Designing a minibinder against a Brassica zinc-binding domain protein

The target was a reverse transcriptase zinc-binding domain-containing protein from Brassica, or possibly one domain of it.

Target sequence: MWGLQVQQSCCLCDQALEDRDHLFLRCEVSEHLWTLILRRLGYGRFFFHTWLAFVTWMGDRDSVTPLTLRRLASQATIYTIWTERNSRLHNNVSSSPAALFKKLDRQLKDIILARSNRKAFKGLMQRWLATE

Starting binder, 69 residues: MSKEKFKKLVKEAFKKGGFNSKELEEIMYELFIAQFDFDDNEEEEEELKEVLEGFAEQHEKELEKKKKQ

Predicted structure:
């Protein structure tokens, strides 16, 4: 388990103590965001609730989503949840899961567009937009 | 590339991106290291490198926006 030694409630949901698995994978705010992301990636439901399951899925190849897109979206999701947690703790400013998704969507599109001529990024914008 | 070379690449990218939270840096570092495969698949290694570099560049841009606010 990640070495978070904080004895504070999760500032996203106020329903549990904060630790890595809760903050990123089990918190209802994070699950809502993941549900939106996974639908965009072509999955029908949210299905990982431990860090090991998440990392295993993120690195696996399957017929649902290109590995590069899965990695980009997953990393952006972790970053977005962390920055939202810090915004609530330090600035007392919060965003809905839909607003978080919109911000993440913009960031992901910016990364893909900047690299659209790279072999690894070929077709990723079309794939990301296909379920919009 | 070797695992040790990839670890250095990740640390260099995070340093360039200007991460301002040690906890976030450790989380993202662990995430990238966990994705590195030792089976000498150069195509997958290059894909992961491109993902890392794209993320670091976007983070740097976000920090520049915050400095101007």
């Amino acid at each position: 388990m990640w070495g978070l030694q904080v004895q504070q409630s999760c500032c996203l949901c106020d329903q549990a103590l904060e630790d890595r698995d809760h903050l990123f994978l089990r918190c209802e705010v994070s699950e809502h965001l993941w549900t939106l992301i996974l639908r965009r990636l072509g999955y029908g439901r949210f299905f990982f609730h431990t860090w090991l399951a998440f990392v295993t899925w993120m690195g696996d190849r399957d017929s649902v989503t290109p590995l590069t897109l899965r990695r980009l979206a997953s990393q952006a999701t972790i970053y977005t949840i962390w920055t939202e947690r810090n915004s609530r703790l330090h600035n007392n400013v919060s965003s809905s899961p839909a607003a978080l998704f919109k911000k993440l969507d913009r960031q992901l599109k910016d990364i893909i567009l900047a690299r659209s001529n790279r072999k690894a990024f070929k077709g990723l914008m079309q794939r990301w937009l296909a379920t919009e | 590339m070797s695992k040790e070379k990839f670890k250095k690449l990740v640390k260099e990218a995070f340093k360039k991106g200007g991460f301002n939270s040690k906890e976030l840096e450790e989380i993202m570092y662990e995430l990238f290291i966990a994705q590195f495969d030792f089976d000498d698949n150069e195509e997958e290694e290059e894909e992961l490198k491109e993902v890392l570099e794209g993320f670091a560049e976007q983070h740097e841009k976000e920090l520049e926006k915050k400095k101007k606010q």

The site was mostly helical. It included an aromatic and hydrophobic surface (Trp51, Phe54, Met58, Ile78, Tyr79, Trp82), the polar Arg71 and Gln75, and a basic patch (Arg115, Arg118, Lys119) near Ile111 and Phe121. The binder faced it with its second and third helices.

All structures and outcomes here were computed from models of the interface, not measured. Each mutant was built on and compared with the best design so far, called the template.

Mutant 1. Binder leucine 48, in the third helix, was changed to aspartate. The leucine had rested against target Arg71. Predicted binding was reduced, and the substitution was dropped. No reliable pose emerged, so any explanation is tentative, but a short, charged side chain may be a poor replacement for nonpolar contact, even beside an arginine.

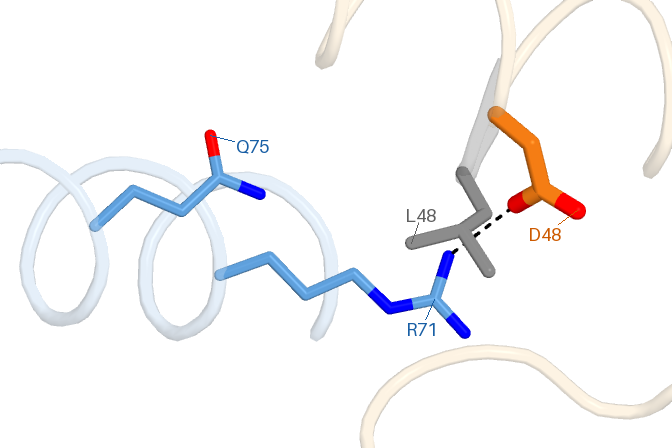
Leucine 48 to aspartate near Arg71 and Gln75, with the old side chain gray, the new one orange and target residues blue. Dashes in these pictures mark polar contacts in a single prediction; a bond that most other predictions lack is treated as absent in the text.

Mutant 2. In the same helix, phenylalanine 55, which lay against target Tyr79, became tyrosine. The modelled interface deteriorated, and the template stayed. Again the binder could not be placed with confidence. Perhaps the added hydroxyl lacked room or a hydrogen-bonding partner.

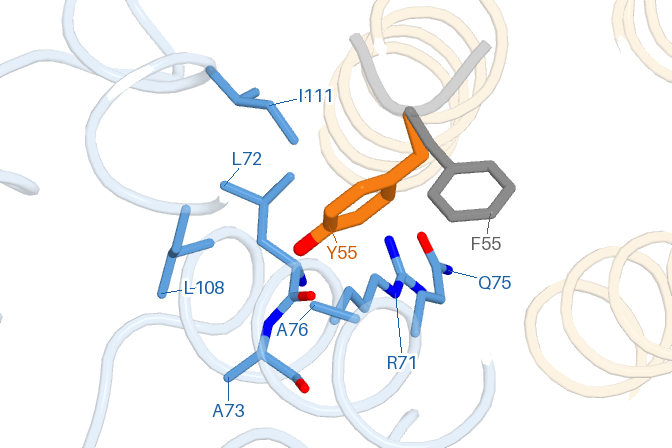
Phenylalanine 55 to tyrosine, overlaid on the template's pose, near target Leu72, Gln75, Ala76 and Ile111.

Mutant 3. Alanine 13, in the binder's first helix and without steady target contact, was replaced with isoleucine. Predicted binding improved, making this the template. Ile13 also stayed off the target, but binder Leu31 gained contact with target Trp51 and Ile78. The effect was presumably indirect, perhaps through packing within the binder.

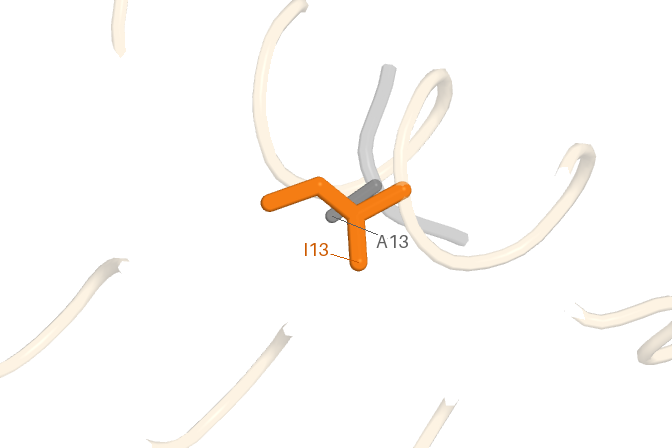
Alanine 13 to isoleucine, with no target residue near enough to show.

Mutant 4. Leucine 31, in the second helix, was changed to methionine. It had touched target Trp51, Phe54, Met58 and Ile78. The modelled interface improved, and the substitution was kept. Met31 gave up Trp51 but held the others and reached Ser74 and Gln75. Its longer, flexible chain probably fitted this hollow better, although binder Gln35 lost hydrogen bonds.

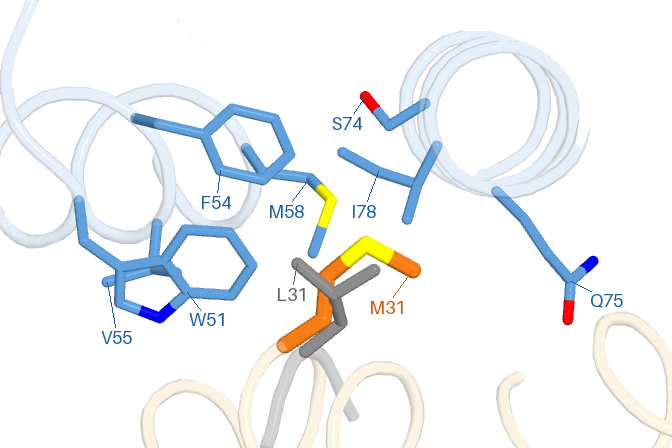
Leucine 31 to methionine among target Trp51, Phe54, Met58, Ser74, Gln75 and Ile78.

Mutant 5. Glutamate 57, a third-helix residue salt-bridged to target Arg115, was shortened to aspartate. This improved predicted binding and was carried forward. Asp57 kept the bridge, while binder Met31 picked up target Trp51 and binder Glu50 settled against target Arg118. The shorter acid may have allowed slightly closer seating.

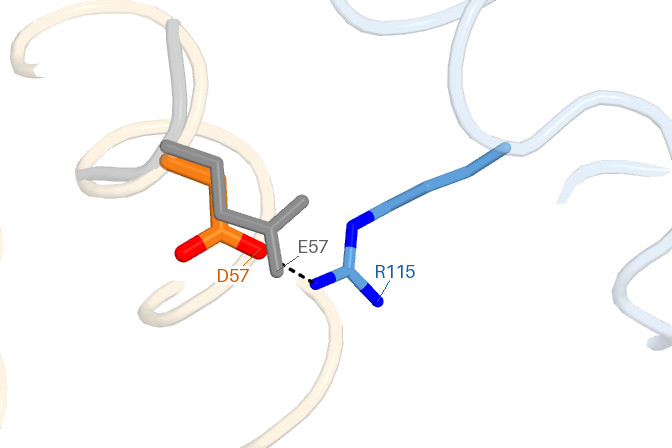
Glutamate 57 to aspartate beside target Arg115.

Mutant 6. Binder leucine 48, still against target Arg71, was changed to histidine. Predicted binding fell sharply, and the leucine stayed. His48 touched and hydrogen-bonded to Arg71, and its backbone bonded to target Gln75, but the binder had adopted a different pose. The polar ring seemed a poor substitute for leucine despite those bonds.

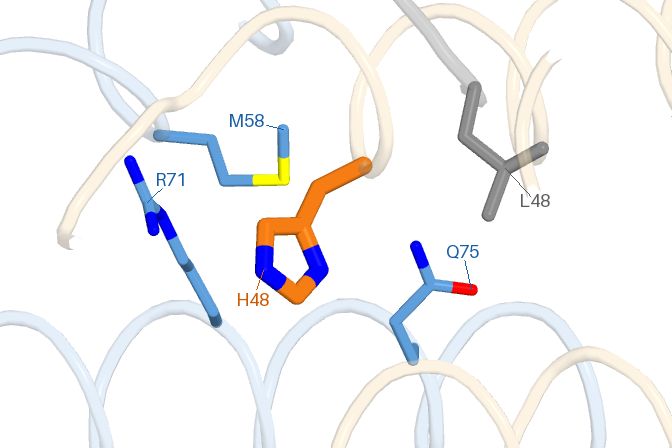
Leucine 48 to histidine near target Met58, Arg71 and Gln75, with the template overlaid on the mutant's pose.

Mutant 7. Phenylalanine 32, which lay in the second helix against target Met58, Arg71 and Gln75, became glutamine. The modelled interface deteriorated greatly, so the template was retained. The pose changed, putting Gln32 by target Gln107, Ile111 and Arg115. The ring had probably helped to anchor the helix.

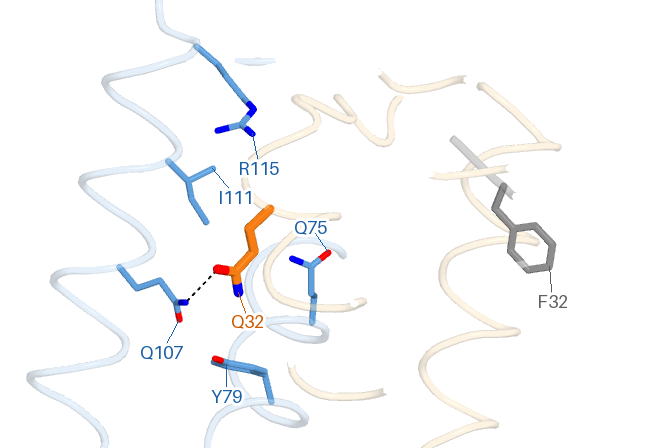
Phenylalanine 32 to glutamine near target Gln107, Ile111 and Arg115, with the template overlaid on the mutant's pose.

Mutant 8. Binder phenylalanine 55, now touching target Gln75, Ala76, Tyr79, Gln107 and Ile111, was changed to leucine. Predicted binding was essentially unchanged, and the template stood. Leu55 kept only Gln75 and Tyr79, while hydrogen bonds appeared elsewhere. Together with mutant 2, this suggested that nonpolar character mattered more here than an aromatic ring.

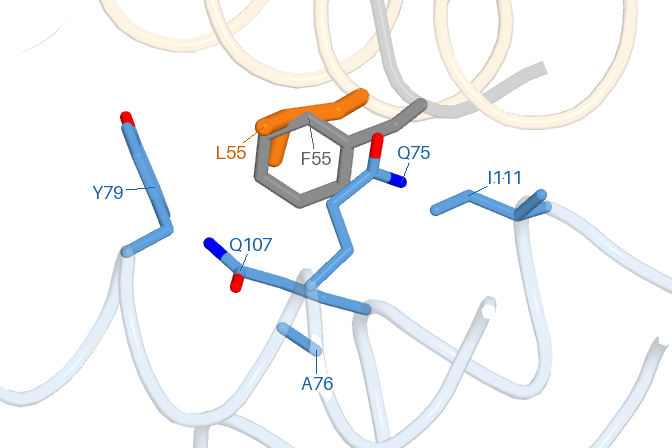
Phenylalanine 55 to leucine among target Gln75, Ala76, Tyr79, Gln107 and Ile111.

Mutant 9. Glycine 54, in the third helix, only grazed target Ile111 and Arg115. It was replaced with asparagine. A large reduction in predicted binding ruled this substitution out. Asn54 met Ile111, but binder Glu50 lost its bridge to Arg115, and the second helix lost contacts with target Tyr79 and Trp82. The amide was probably too bulky or polar for the gap.

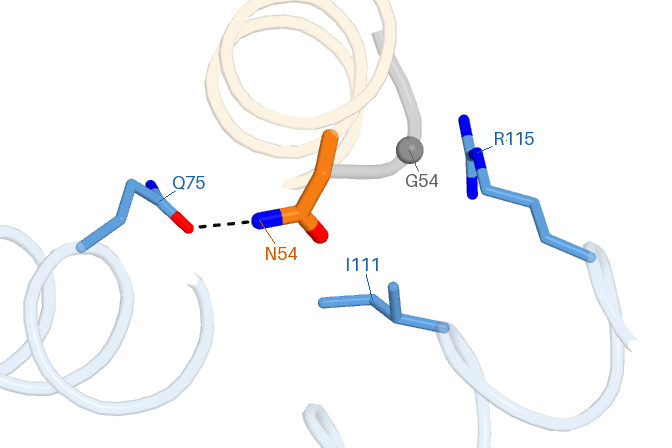
Glycine 54 to asparagine near target Gln75, Ile111 and Arg115.

Mutant 10. Glutamate 50, also in the third helix, formed salt bridges with target Arg115 and Arg118. It was changed to isoleucine. The modelled interface deteriorated markedly, and the glutamate was retained. Ile50 lay against target Arg118 and Phe121, but nonpolar contact apparently could not replace charge pairing in this basic patch.

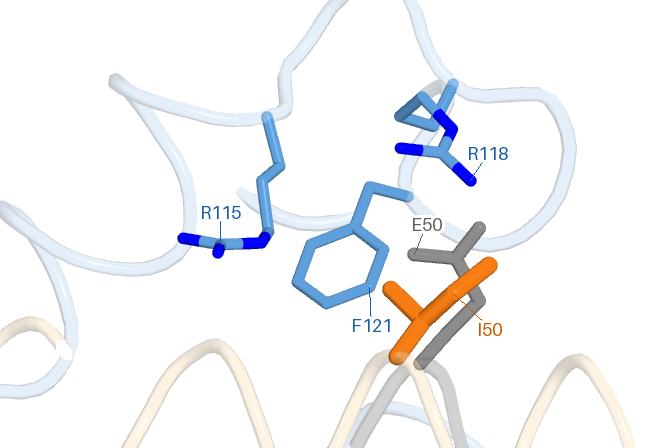
Glutamate 50 to isoleucine near target Arg115, Arg118 and Phe121.

Mutant 11. Binder phenylalanine 32, against target Met58, Arg71 and Gln75, was changed to tyrosine. Predicted binding was reduced, leaving the template in place. Tyr32 still touched Met58 and Arg71 and hydrogen-bonded to Gln75, while binder Ala34 left target Val55. The new bond may not have repaid the cost of taking the hydroxyl out of water.

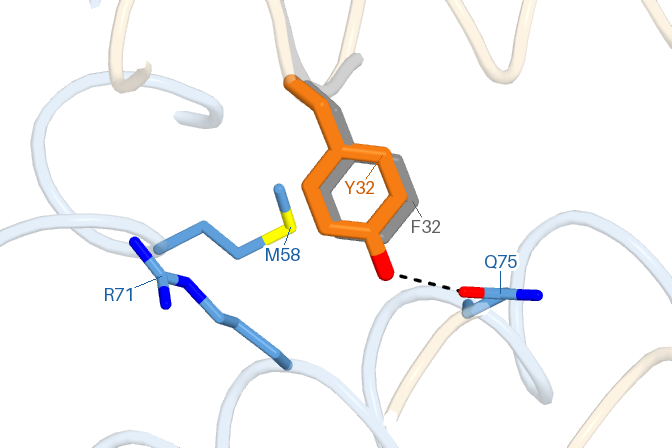
Phenylalanine 32 to tyrosine beside target Met58, Arg71 and Gln75.

Mutant 12. Two binder substitutions came together: leucine 24 to tyrosine and aspartate 57 to proline. Leu24 had touched target Tyr79 and Trp82 from the second helix, and Asp57 had paired with target Arg115. Predicted binding dropped steeply, and neither was kept. Tyr24 retained its partners, whereas Pro57 made no steady contact. Proline removes the charge and tends to disrupt helices, making it the likelier cause, but neither substitution was tested alone.

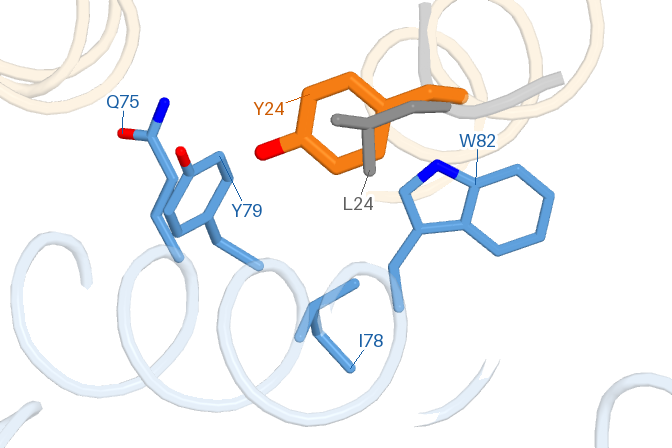
Leucine 24 to tyrosine near target Gln75, Ile78, Tyr79 and Trp82.

Mutant 13. This combined binder phenylalanine 36 to threonine with glycine 54 to alanine. Phe36 sat in a loop without steady target contact, and Gly54 skimmed target Ile111 and Arg115. The modelled interface improved, and both entered the template. Thr36 remained off the target, while Ala54 nestled against target Arg115 and Phe121. A methyl group could fill a small gap and steady the helix, though the credit cannot be divided between the substitutions.

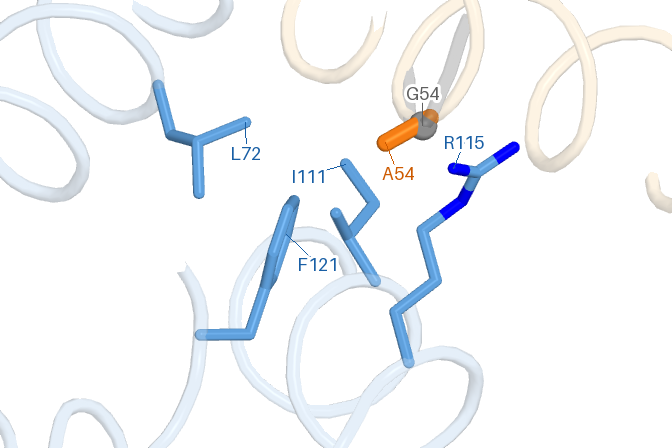
Glycine 54 to alanine near target Leu72, Ile111, Arg115 and Phe121.

Mutant 14. Binder phenylalanine 32 to glutamine was tried on this template, where the ring still met target Met58, Arg71 and Gln75. Predicted binding was reduced, and Phe32 stayed. This time the glutamine remained near those residues but hardly reached them, again suggesting a need for a broad nonpolar side chain.

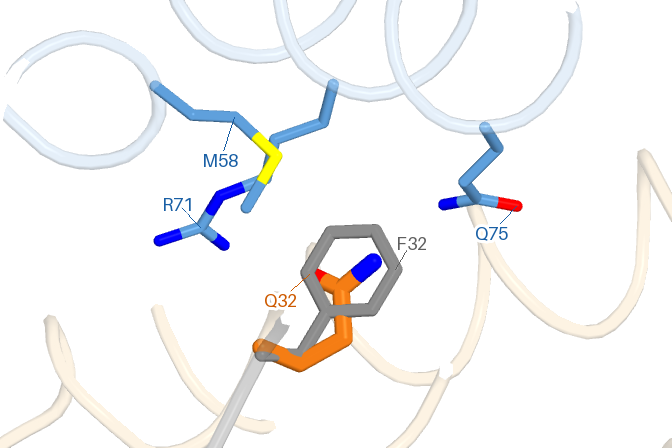
Phenylalanine 32 to glutamine beside target Met58, Arg71 and Gln75.

Mutant 15. Binder alanine 54, against target Arg115 and Phe121, was enlarged to valine. The modelled interface deteriorated, so alanine was kept. Val54 added target Leu72 and Ile111, but binder Phe19 and Met28 lost target Tyr79, and binder Ile27 lost target Trp82. As with asparagine, extra bulk here seemed to loosen contacts elsewhere.

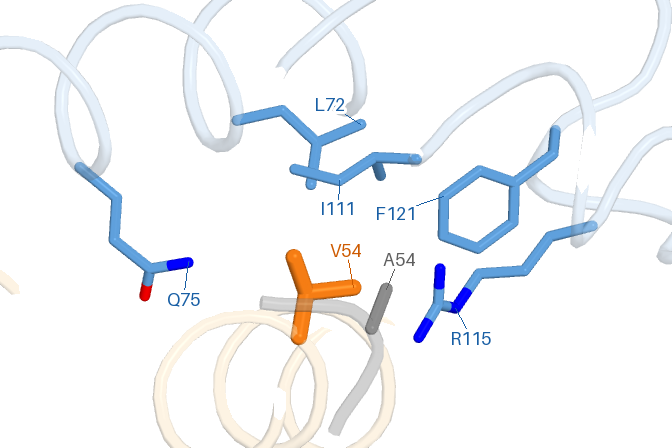
Alanine 54 to valine among target Leu72, Gln75, Ile111, Arg115 and Phe121.

Mutant 16. Binder aspartate 40 to glutamate was paired with leucine 48 to histidine. Asp40 lay in a loop with no steady target contact, and Leu48 touched target Arg71. The pair reduced predicted binding and was discarded. Glu40 found no steady partner, and His48 again hydrogen-bonded to Arg71. Mutant 6 points to the histidine, although a contribution from Glu40 cannot be excluded.

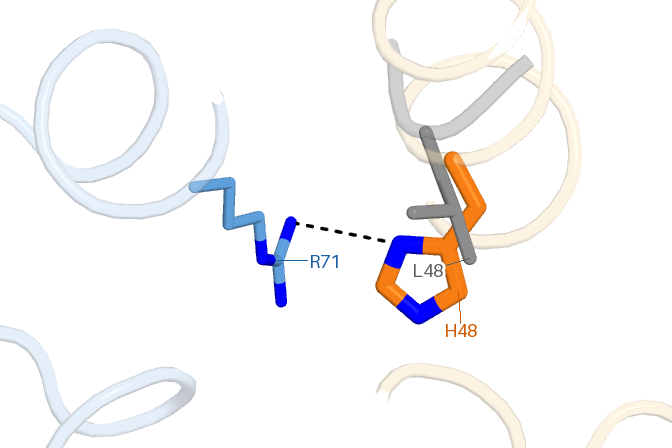
Leucine 48 to histidine beside target Arg71.

Mutant 17. Serine 21, in a binder loop that just brushed target Trp82, became aspartate. Predicted binding stayed about the same, and the serine remained. Asp21 hydrogen-bonded to Trp82, but such a bond at the rim may gain little over bonding to water.

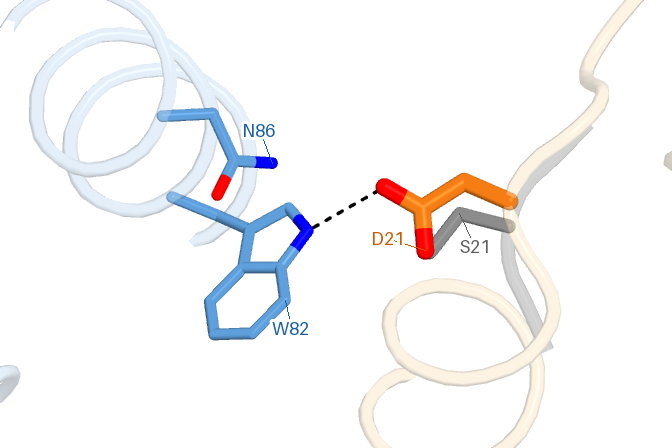
Serine 21 to aspartate near target Trp82 and Asn86.

The best design was mutant 13, carrying Ile13, Met31, Thr36, Ala54 and Asp57. Its interface was modelled with confidence, and its predicted binding was greatly improved over the start.

Final sequence: MSKEKFKKLVKEIFKKGGFNSKELEEIMYEMFIAQTDFDDNEEEEEELKEVLEAFADQHEKELEKKKKQ

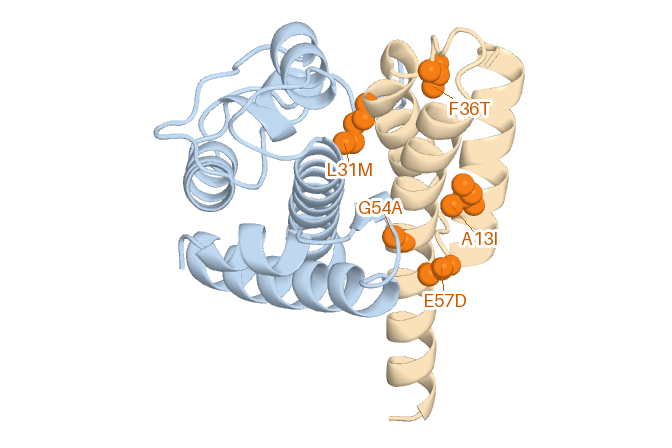
The final complex, with the target pale blue, the binder pale orange and side chains that differ from the start as orange spheres.

For this target, the predictions favored a nonpolar binder core: methionine at 31 in the hollow by target Phe54, Met58 and Ile78, phenylalanine at 32 and leucine at 48 against target Arg71, and phenylalanine or leucine at 55 against target Tyr79. Binder Leu24, Ile27 and Met28 covered target Tyr79 and Trp82, though they were not tested individually. Toward the basic patch, the models favored glutamate at 50, aspartate at 57 and a residue as small as alanine at 54. They disfavored polar groups at 32, 48 and 55, larger side chains at 54, loss of the acid at 50 and probably proline at 57. An added hydrogen bond did not by itself ensure better predicted binding, particularly where it came at the expense of nonpolar packing.